Interviewer: The target is a bacterial acylphosphatase: MDGSTRFLVSGKVQGVCFRAATRDEALRLGLRGHARNLPDGRVEVLAAGDSALIDRLAAWLRHGPPHARVDRVARSPADPGEAGADFSIG

The starting antibody Fv, numbered sequentially along each chain, is: VH: EVQLVQSGAEVKKPGSSVKVSCKASGYTFTSYIMSWVRQAPGQGLEWMGEIYTRYGTIYYAQKFQGRVTITADESTSTAYMELSSLRSEDTAVYYCARQAPRRGFALDYWGQGTLVTVSS VL: NFMLTQPHSVSESPGKTVTISCTRSSGSINKYLLQWYQQRPGSAPTTVIYRGDKRPSGVPDRFSGSIDSSSNSASLTISGLKTEDEADYYCQSLDLDPYVVVFGGGTKLTVL

Modelled complex:
Amino acid sequence: MDGSTRFLVSGKVQGVCFRAATRDEALRLGLRGHARNLPDGRVEVLAAGDSALIDRLAAWLRHGPPHARVDRVARSPADPGEAGADFSIG
Amino acid sequence: EVQLVQSGAEVKKPGSSVKVSCKASGYTFTSYIMSWVRQAPGQGLEWMGEIYTRYGTIYYAQKFQGRVTITADESTSTAYMELSSLRSEDTAVYYCARQAPRRGFALDYWGQGTLVTVSS
Amino acid sequence: NFMLTQPHSVSESPGKTVTISCTRSSGSINKYLLQWYQQRPGSAPTTVIYRGDKRPSGVPDRFSGSIDSSSNSASLTISGLKTEDEADYYCQSLDLDPYVVVFGGGTKLTVL
Repeated sequence: MDGSTRFLVSGKVQGVCFRAATRDEALRLGLRGHARNLPDGRVEVLAAGDSALIDRLAAWLRHGPPHARVDRVARSPADPGEAGADFSIG
Repeated sequence: EVQLVQSGAEVKKPGSSVKVSCKASGYTFTSYIMSWVRQAPGQGLEWMGEIYTRYGTIYYAQKFQGRVTITADESTSTAYMELSSLRSEDTAVYYCARQAPRRGFALDYWGQGTLVTVSS
Repeated sequence: NFMLTQPHSVSESPGKTVTISCTRSSGSINKYLLQWYQQRPGSAPTTVIYRGDKRPSGVPDRFSGSIDSSSNSASLTISGLKTEDEADYYCQSLDLDPYVVVFGGGTKLTVL
């Protein structure tokens, strides 16, 4: 079953390849959406596709790439229309 | 052309270690995952672990945790798998295999395999 | 961890169709996490299906993959069998938390 989820990721998550690593993992899972730096230092991740694979991306986000420190991952439902056909970084 | 060339066959005694190399060419080494899969004679495929050098991410199969070490040298585009405390049941062909992370989990190119024989 | 169970062997005549099954023991099978490999004797494996039903470039369209959620299984179907298809076939899947990669036990296909 398909779904769409927004994640707000807090911690040392900007300037540590977090968005690039997230894109690679999402594309590996066949998910679309984006990873964007927010002005407050968080990263917004939008993921759309297979709900079980979105849940698996959520588990990956709790750790991130080795140079990141993830303090919190907050999730909320999202509008599938927000995700394009690919997975972008912004 | 993508190529994965592995080190030659080895004969080892029980209790020793083996380190198999896998030299990659024809692609950007750090942009792909390198996996290690073994196959005992007449048996199926068994995943051992993988490394994604771009991010330093390493996973090991639980069965081999504590005995296997997977590393990579970016300057030579070479991945390594070291298996310690060898036993006779570790006799197998050891393969390196590449995964393109943006295209899923398939292992798209494989090395030729390295036979490791563990005998007294 | 989970297991992937395949028949030990299957056989069929040239020109016919064969189906090789792959049943996941626990947890739901997911097509995006499901691959099939062909291994000819003396050679390294090659990918024939990825993400459940996709063919890599160079793999003939007589190879197809499918998922049956109700039986928690995947199938590799080879139509128009050729003698060159005689090989061992492995399914493969994974979980990501914890990270576990599992191959099926393999199926020997004989074309006779």

Designer: Every structure and effect on binding here is predicted by a model, not measured.

Interviewer: The first step makes the heavy-chain swaps H:G56->D and H:R102->Y. The glycine grazes the target's P66, and the arginine rests on its L27, near R23.

Designer: Predicted binding is reduced. The aspartate only brushes target residues P66 and H67, and the tyrosine finds no lasting contact. Losing the L27 packing may matter, but either swap could be responsible.

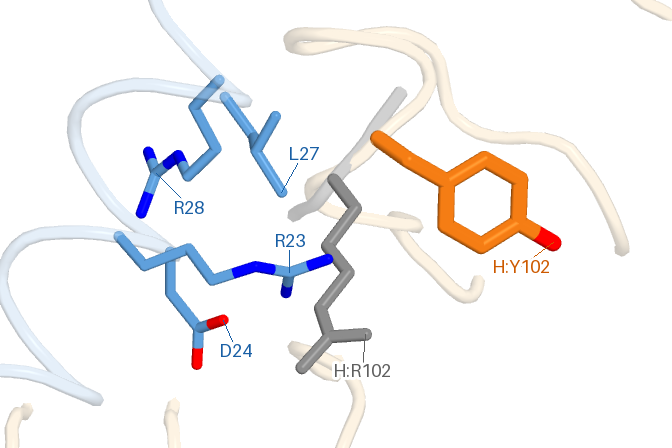
H:R102->Y, with the old side chain gray, the new one orange, and target residues R23, D24, L27 and R28 blue. Only one of the repeated predictions is pictured each time, with dashes for its possible hydrogen bonds; the text counts only contacts that most of the models share.

Interviewer: What about H:Y52->K? That tyrosine hydrogen-bonds to target D24.

Designer: It is predicted to be neutral, so the start stays. Lysine forms a salt bridge with target E25, probably offset by repulsion from target R28 and the loss of H:Y55's hydrogen bond to D24.

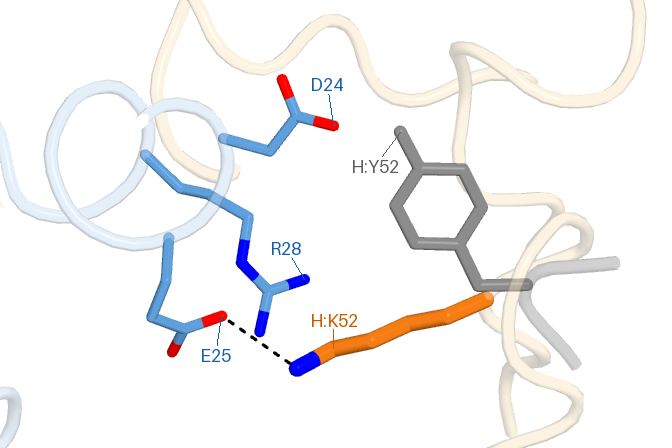
H:Y52->K beside target D24, E25 and R28.

Interviewer: Next come H:I33->E and, in the light chain, L:Y32->K. The isoleucine lies against target R28, the tyrosine against D50 and L53.

Designer: That is a large predicted loss. The model cannot place the antibody reliably, so there are no new contacts to interpret. Charges replacing packing side chains may disrupt the fit.

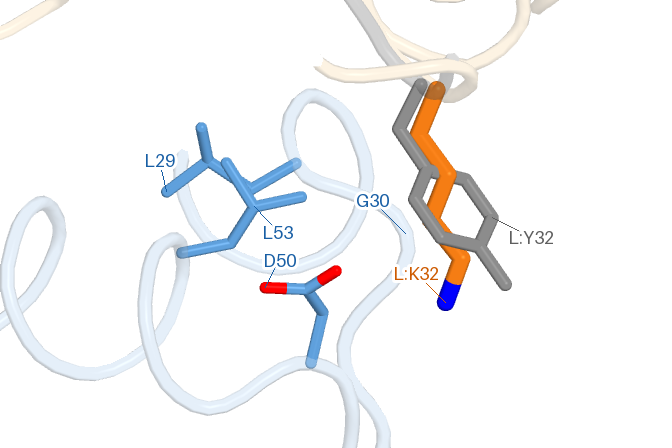
L:Y32->K, overlaid on the earlier pose, with target L29, G30, D50 and L53.

Interviewer: And H:R102->F with L:N30->V? The arginine touches target L27, while the asparagine hydrogen-bonds to D50 and leans on L53.

Designer: The pair comes out behind in the prediction. Phenylalanine holds no steady contact, and valine merely skims target L53 and R56. H:E50's salt bridge to target R28 also goes, along with some light-chain packing, suggesting that the disturbance spreads.

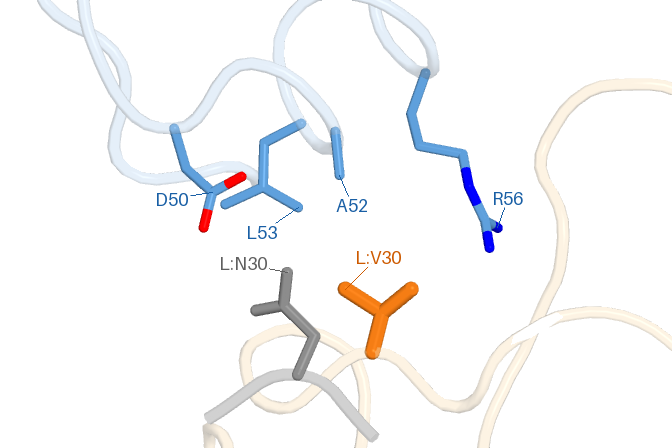
L:N30->V near target D50, A52, L53 and R56.

Interviewer: How does H:Y52->Q fare, again replacing the tyrosine bonded to target D24?

Designer: Predicted binding is improved, and this becomes the running best. Glutamine hydrogen-bonds to target E25, and H:P101 settles against D24. The amide plausibly suits this spot because it reaches E25 without putting lysine's positive charge beside R28.

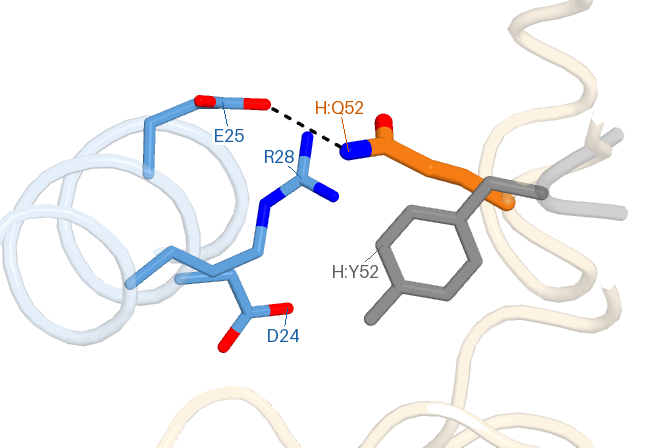
H:Y52->Q with target D24, E25 and R28.

Interviewer: On that design, take H:F105->E and L:N30->V. The phenylalanine sits against target R28 and L29, the asparagine against L53.

Designer: This variant is far less likely to bind, by the model, and no dependable complex emerges. I suspect glutamate cannot replace the ring's nonpolar packing, though the valine may contribute.

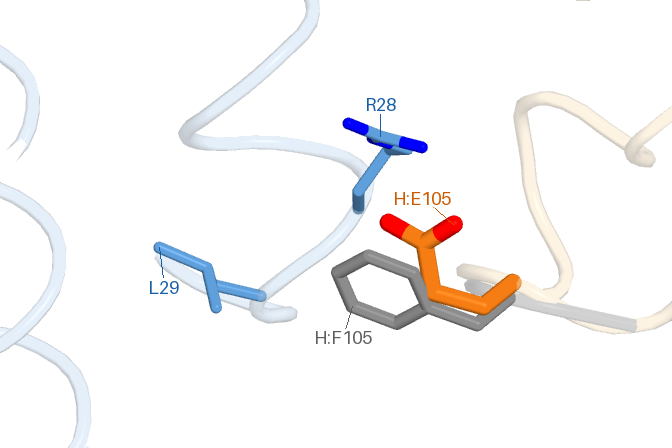
H:F105->E, overlaid on the earlier pose, with target R28 and L29.

Interviewer: What of L:V100->S, where the valine has no stable contact with the target?

Designer: It is predicted to be beneficial and joins the running best. Serine makes no stable contact either. L:R24 no longer sits near the like-charged target R56, while L:N30 and L:L33 lose some packing. Less repulsion might help, but the contacts don't clearly explain the gain.

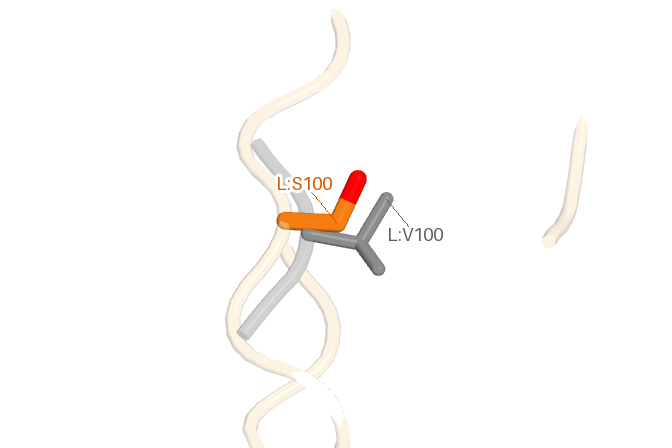
L:V100->S, with no target residue near enough to draw.

Interviewer: And H:T53->S? That threonine also lacks a regular partner on the target.

Designer: Predicted binding is unchanged, so threonine stays. Serine finds no partner either. H:Y55 gains packing against target D24 while H:R54 nears the positive R23, effects that may cancel.

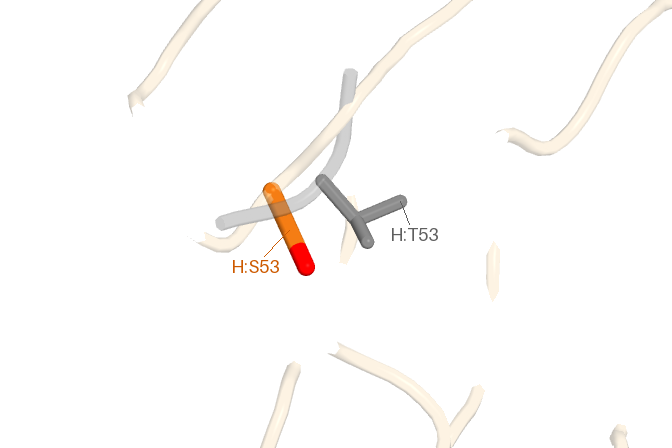
H:T53->S, with no target residue in drawing range.

Interviewer: What does L:Y32->K do alone, replacing the ring against target D50 and L53?

Designer: It comes out level in the prediction and is not kept. Lysine loses D50 but still touches L53, presumably through its hydrocarbon stem. This points toward H:I33->E in their earlier pairing, although the background has since changed.

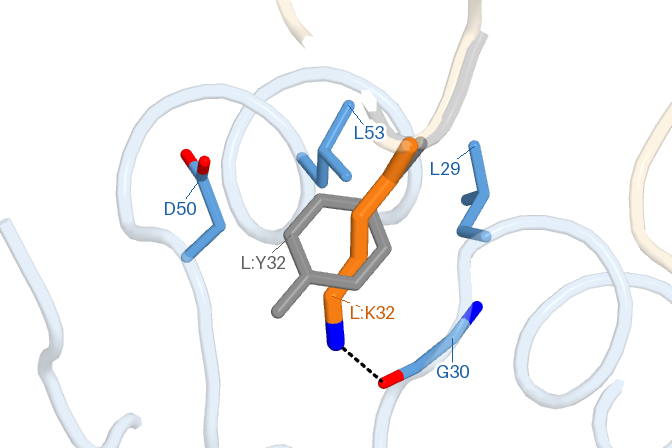
L:Y32->K among target L29, G30, D50 and L53.

Interviewer: Now H:P101->G with H:F105->Y. The proline touches target D24 and shares a backbone hydrogen bond with R28; the phenylalanine covers R28 and L29.

Designer: Predicted binding is sharply reduced. Tyrosine keeps the ring's packing and adds a hydrogen bond to target E25, but glycine hardly reaches R28. The salt bridges from H:E50 to target R28 and H:R102 to target D86 disappear. Glycine may loosen a loop that proline braces, though neither swap is isolated.

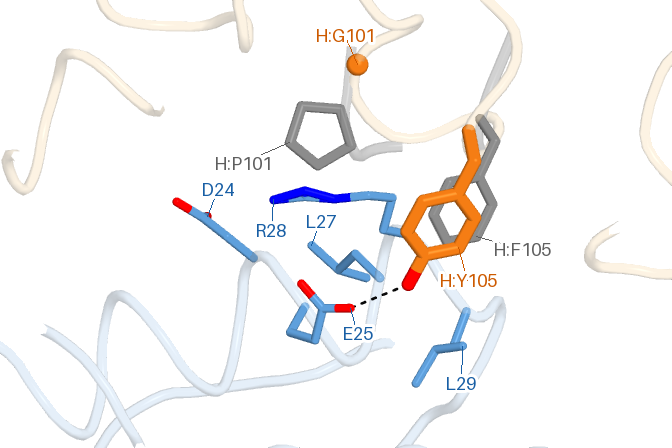
H:P101->G and H:F105->Y with target D24, E25, L27, R28 and L29.

Interviewer: How about L:R51->Y? The arginine hydrogen-bonds to the target backbone at L27 and R28.

Designer: That swap is predicted to be deleterious. Tyrosine retains only the bond to L27. Arginine's broad, hydrogen-donating tip can probably span neighbouring carbonyls in a way a hydroxyl cannot.

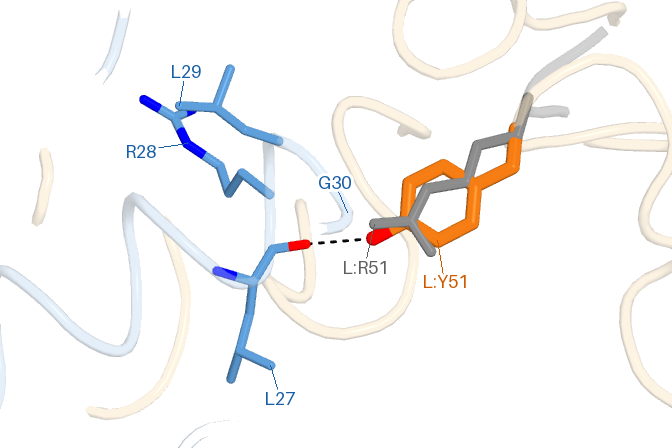
L:R51->Y beside target L27, R28, L29 and G30.

Interviewer: And L:D97->S? In the running best, the aspartate has no persistent target contact.

Designer: There is no predicted gain or loss, and aspartate remains. Serine just grazes target R56, so this side chain seems peripheral.

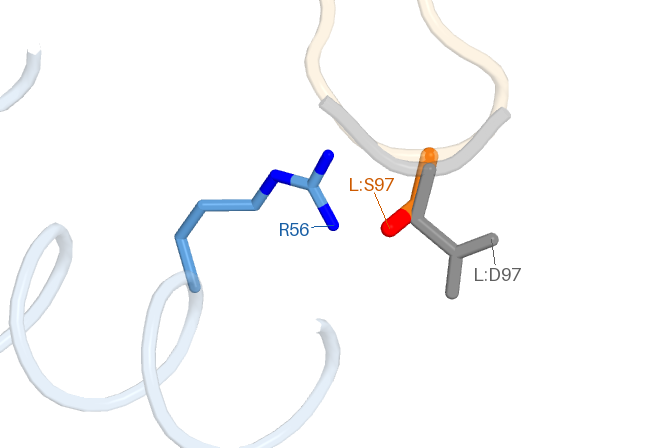
L:D97->S near target R56.

Interviewer: What happens with H:F105->L, at the ring resting on target R28 and L29?

Designer: It falls far behind in the prediction, with no trustworthy placement on the target. Leucine is nonpolar too, so hydrophobicity alone appears insufficient. The ring's size and flat face probably matter.

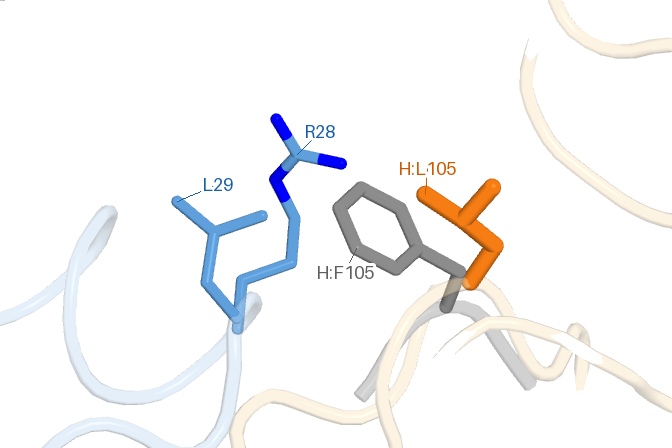
H:F105->L with target R28 and L29.

Interviewer: Suppose L:Y32->K comes with L:P98->T. The tyrosine meets target D50 and L53, and the proline has no steady contact.

Designer: Together they bring a predicted gain, and both enter the running best. Lysine keeps L53 and hydrogen-bonds to the backbone of target G30. Threonine makes no lasting contact, but L:L96 now reaches target L53, and L:Y99 bonds to E25 and rests on L29. H:Y55 loses a bond to target A20's backbone. Since lysine alone is neutral, replacing proline may let its loop resettle, independently or with the lysine's help.

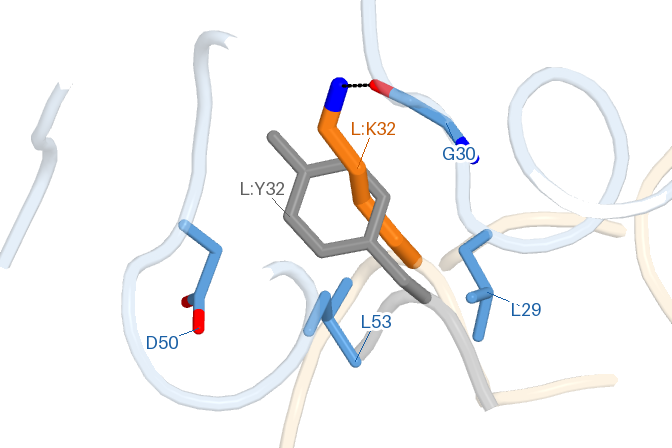
L:Y32->K facing target L29, G30, D50 and L53.

Interviewer: And H:Y55->W with L:L33->E? The tyrosine lies across target C17, A20 and A21, and the leucine against L53.

Designer: They are predicted to be strongly deleterious. Tryptophan preserves the packing and hydrogen-bonds to target D24, whereas glutamate loses L53. L:Y99 shifts from target L29 to R28, and L:L96 loses its backbone bond to R56. A charge beside nonpolar L53 is the likelier cause, but tryptophan cannot be ruled out.

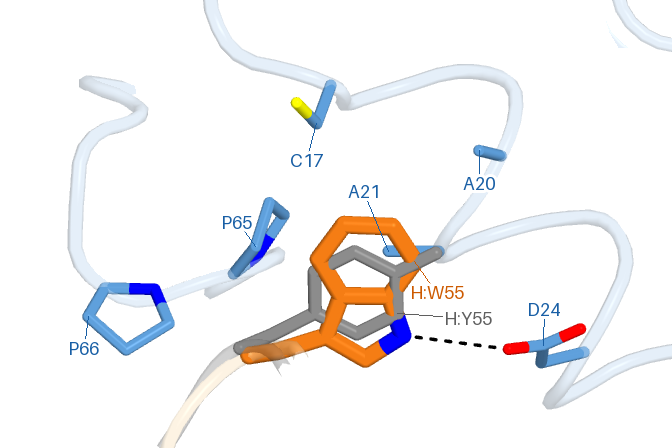
H:Y55->W with target C17, A20, A21, D24, P65 and P66.

Interviewer: Which design is best overall?

Designer: The one carrying H:Y52->Q, L:Y32->K, L:P98->T and L:V100->S, which has a confidently modelled interface and comes out far ahead of the start in the prediction: VH: EVQLVQSGAEVKKPGSSVKVSCKASGYTFTSYIMSWVRQAPGQGLEWMGEIQTRYGTIYYAQKFQGRVTITADESTSTAYMELSSLRSEDTAVYYCARQAPRRGFALDYWGQGTLVTVSS VL: NFMLTQPHSVSESPGKTVTISCTRSSGSINKKLLQWYQQRPGSAPTTVIYRGDKRPSGVPDRFSGSIDSSSNSASLTISGLKTEDEADYYCQSLDLDTYSVVFGGGTKLTVL

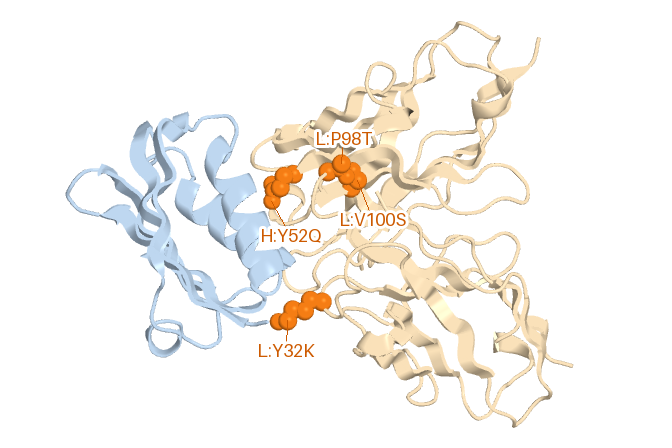
The final complex, with the target pale blue, the binder pale orange and the changed side chains as orange spheres.

Interviewer: So what does this target want from a binder?

Designer: The predictions favor surrounding target R28 with packing from H:I33, a salt bridge from H:E50, and hydrogen bonds from H:Q99 and the backbone of H:P101. Single swaps most clearly support an aromatic ring at H:105, over target R28 and L29, and arginine at L:51 for the adjoining backbone.

Near target D24 and E25, they favor an uncharged amide at H:52, with H:Y55 covering C17, A20 and A21. Target L53 suits hydrocarbon from L:L33, L:L96 and the stem of L:K32. Small polar residues at L:100 and, alongside that lysine, L:98 seem to help indirectly.

They argue against leucine at H:105 and tyrosine at L:51. Less certainly, since the evidence comes from paired swaps, they disfavor glutamate at H:33, H:105 or L:33, glycine at H:101, and aromatic replacements for H:R102.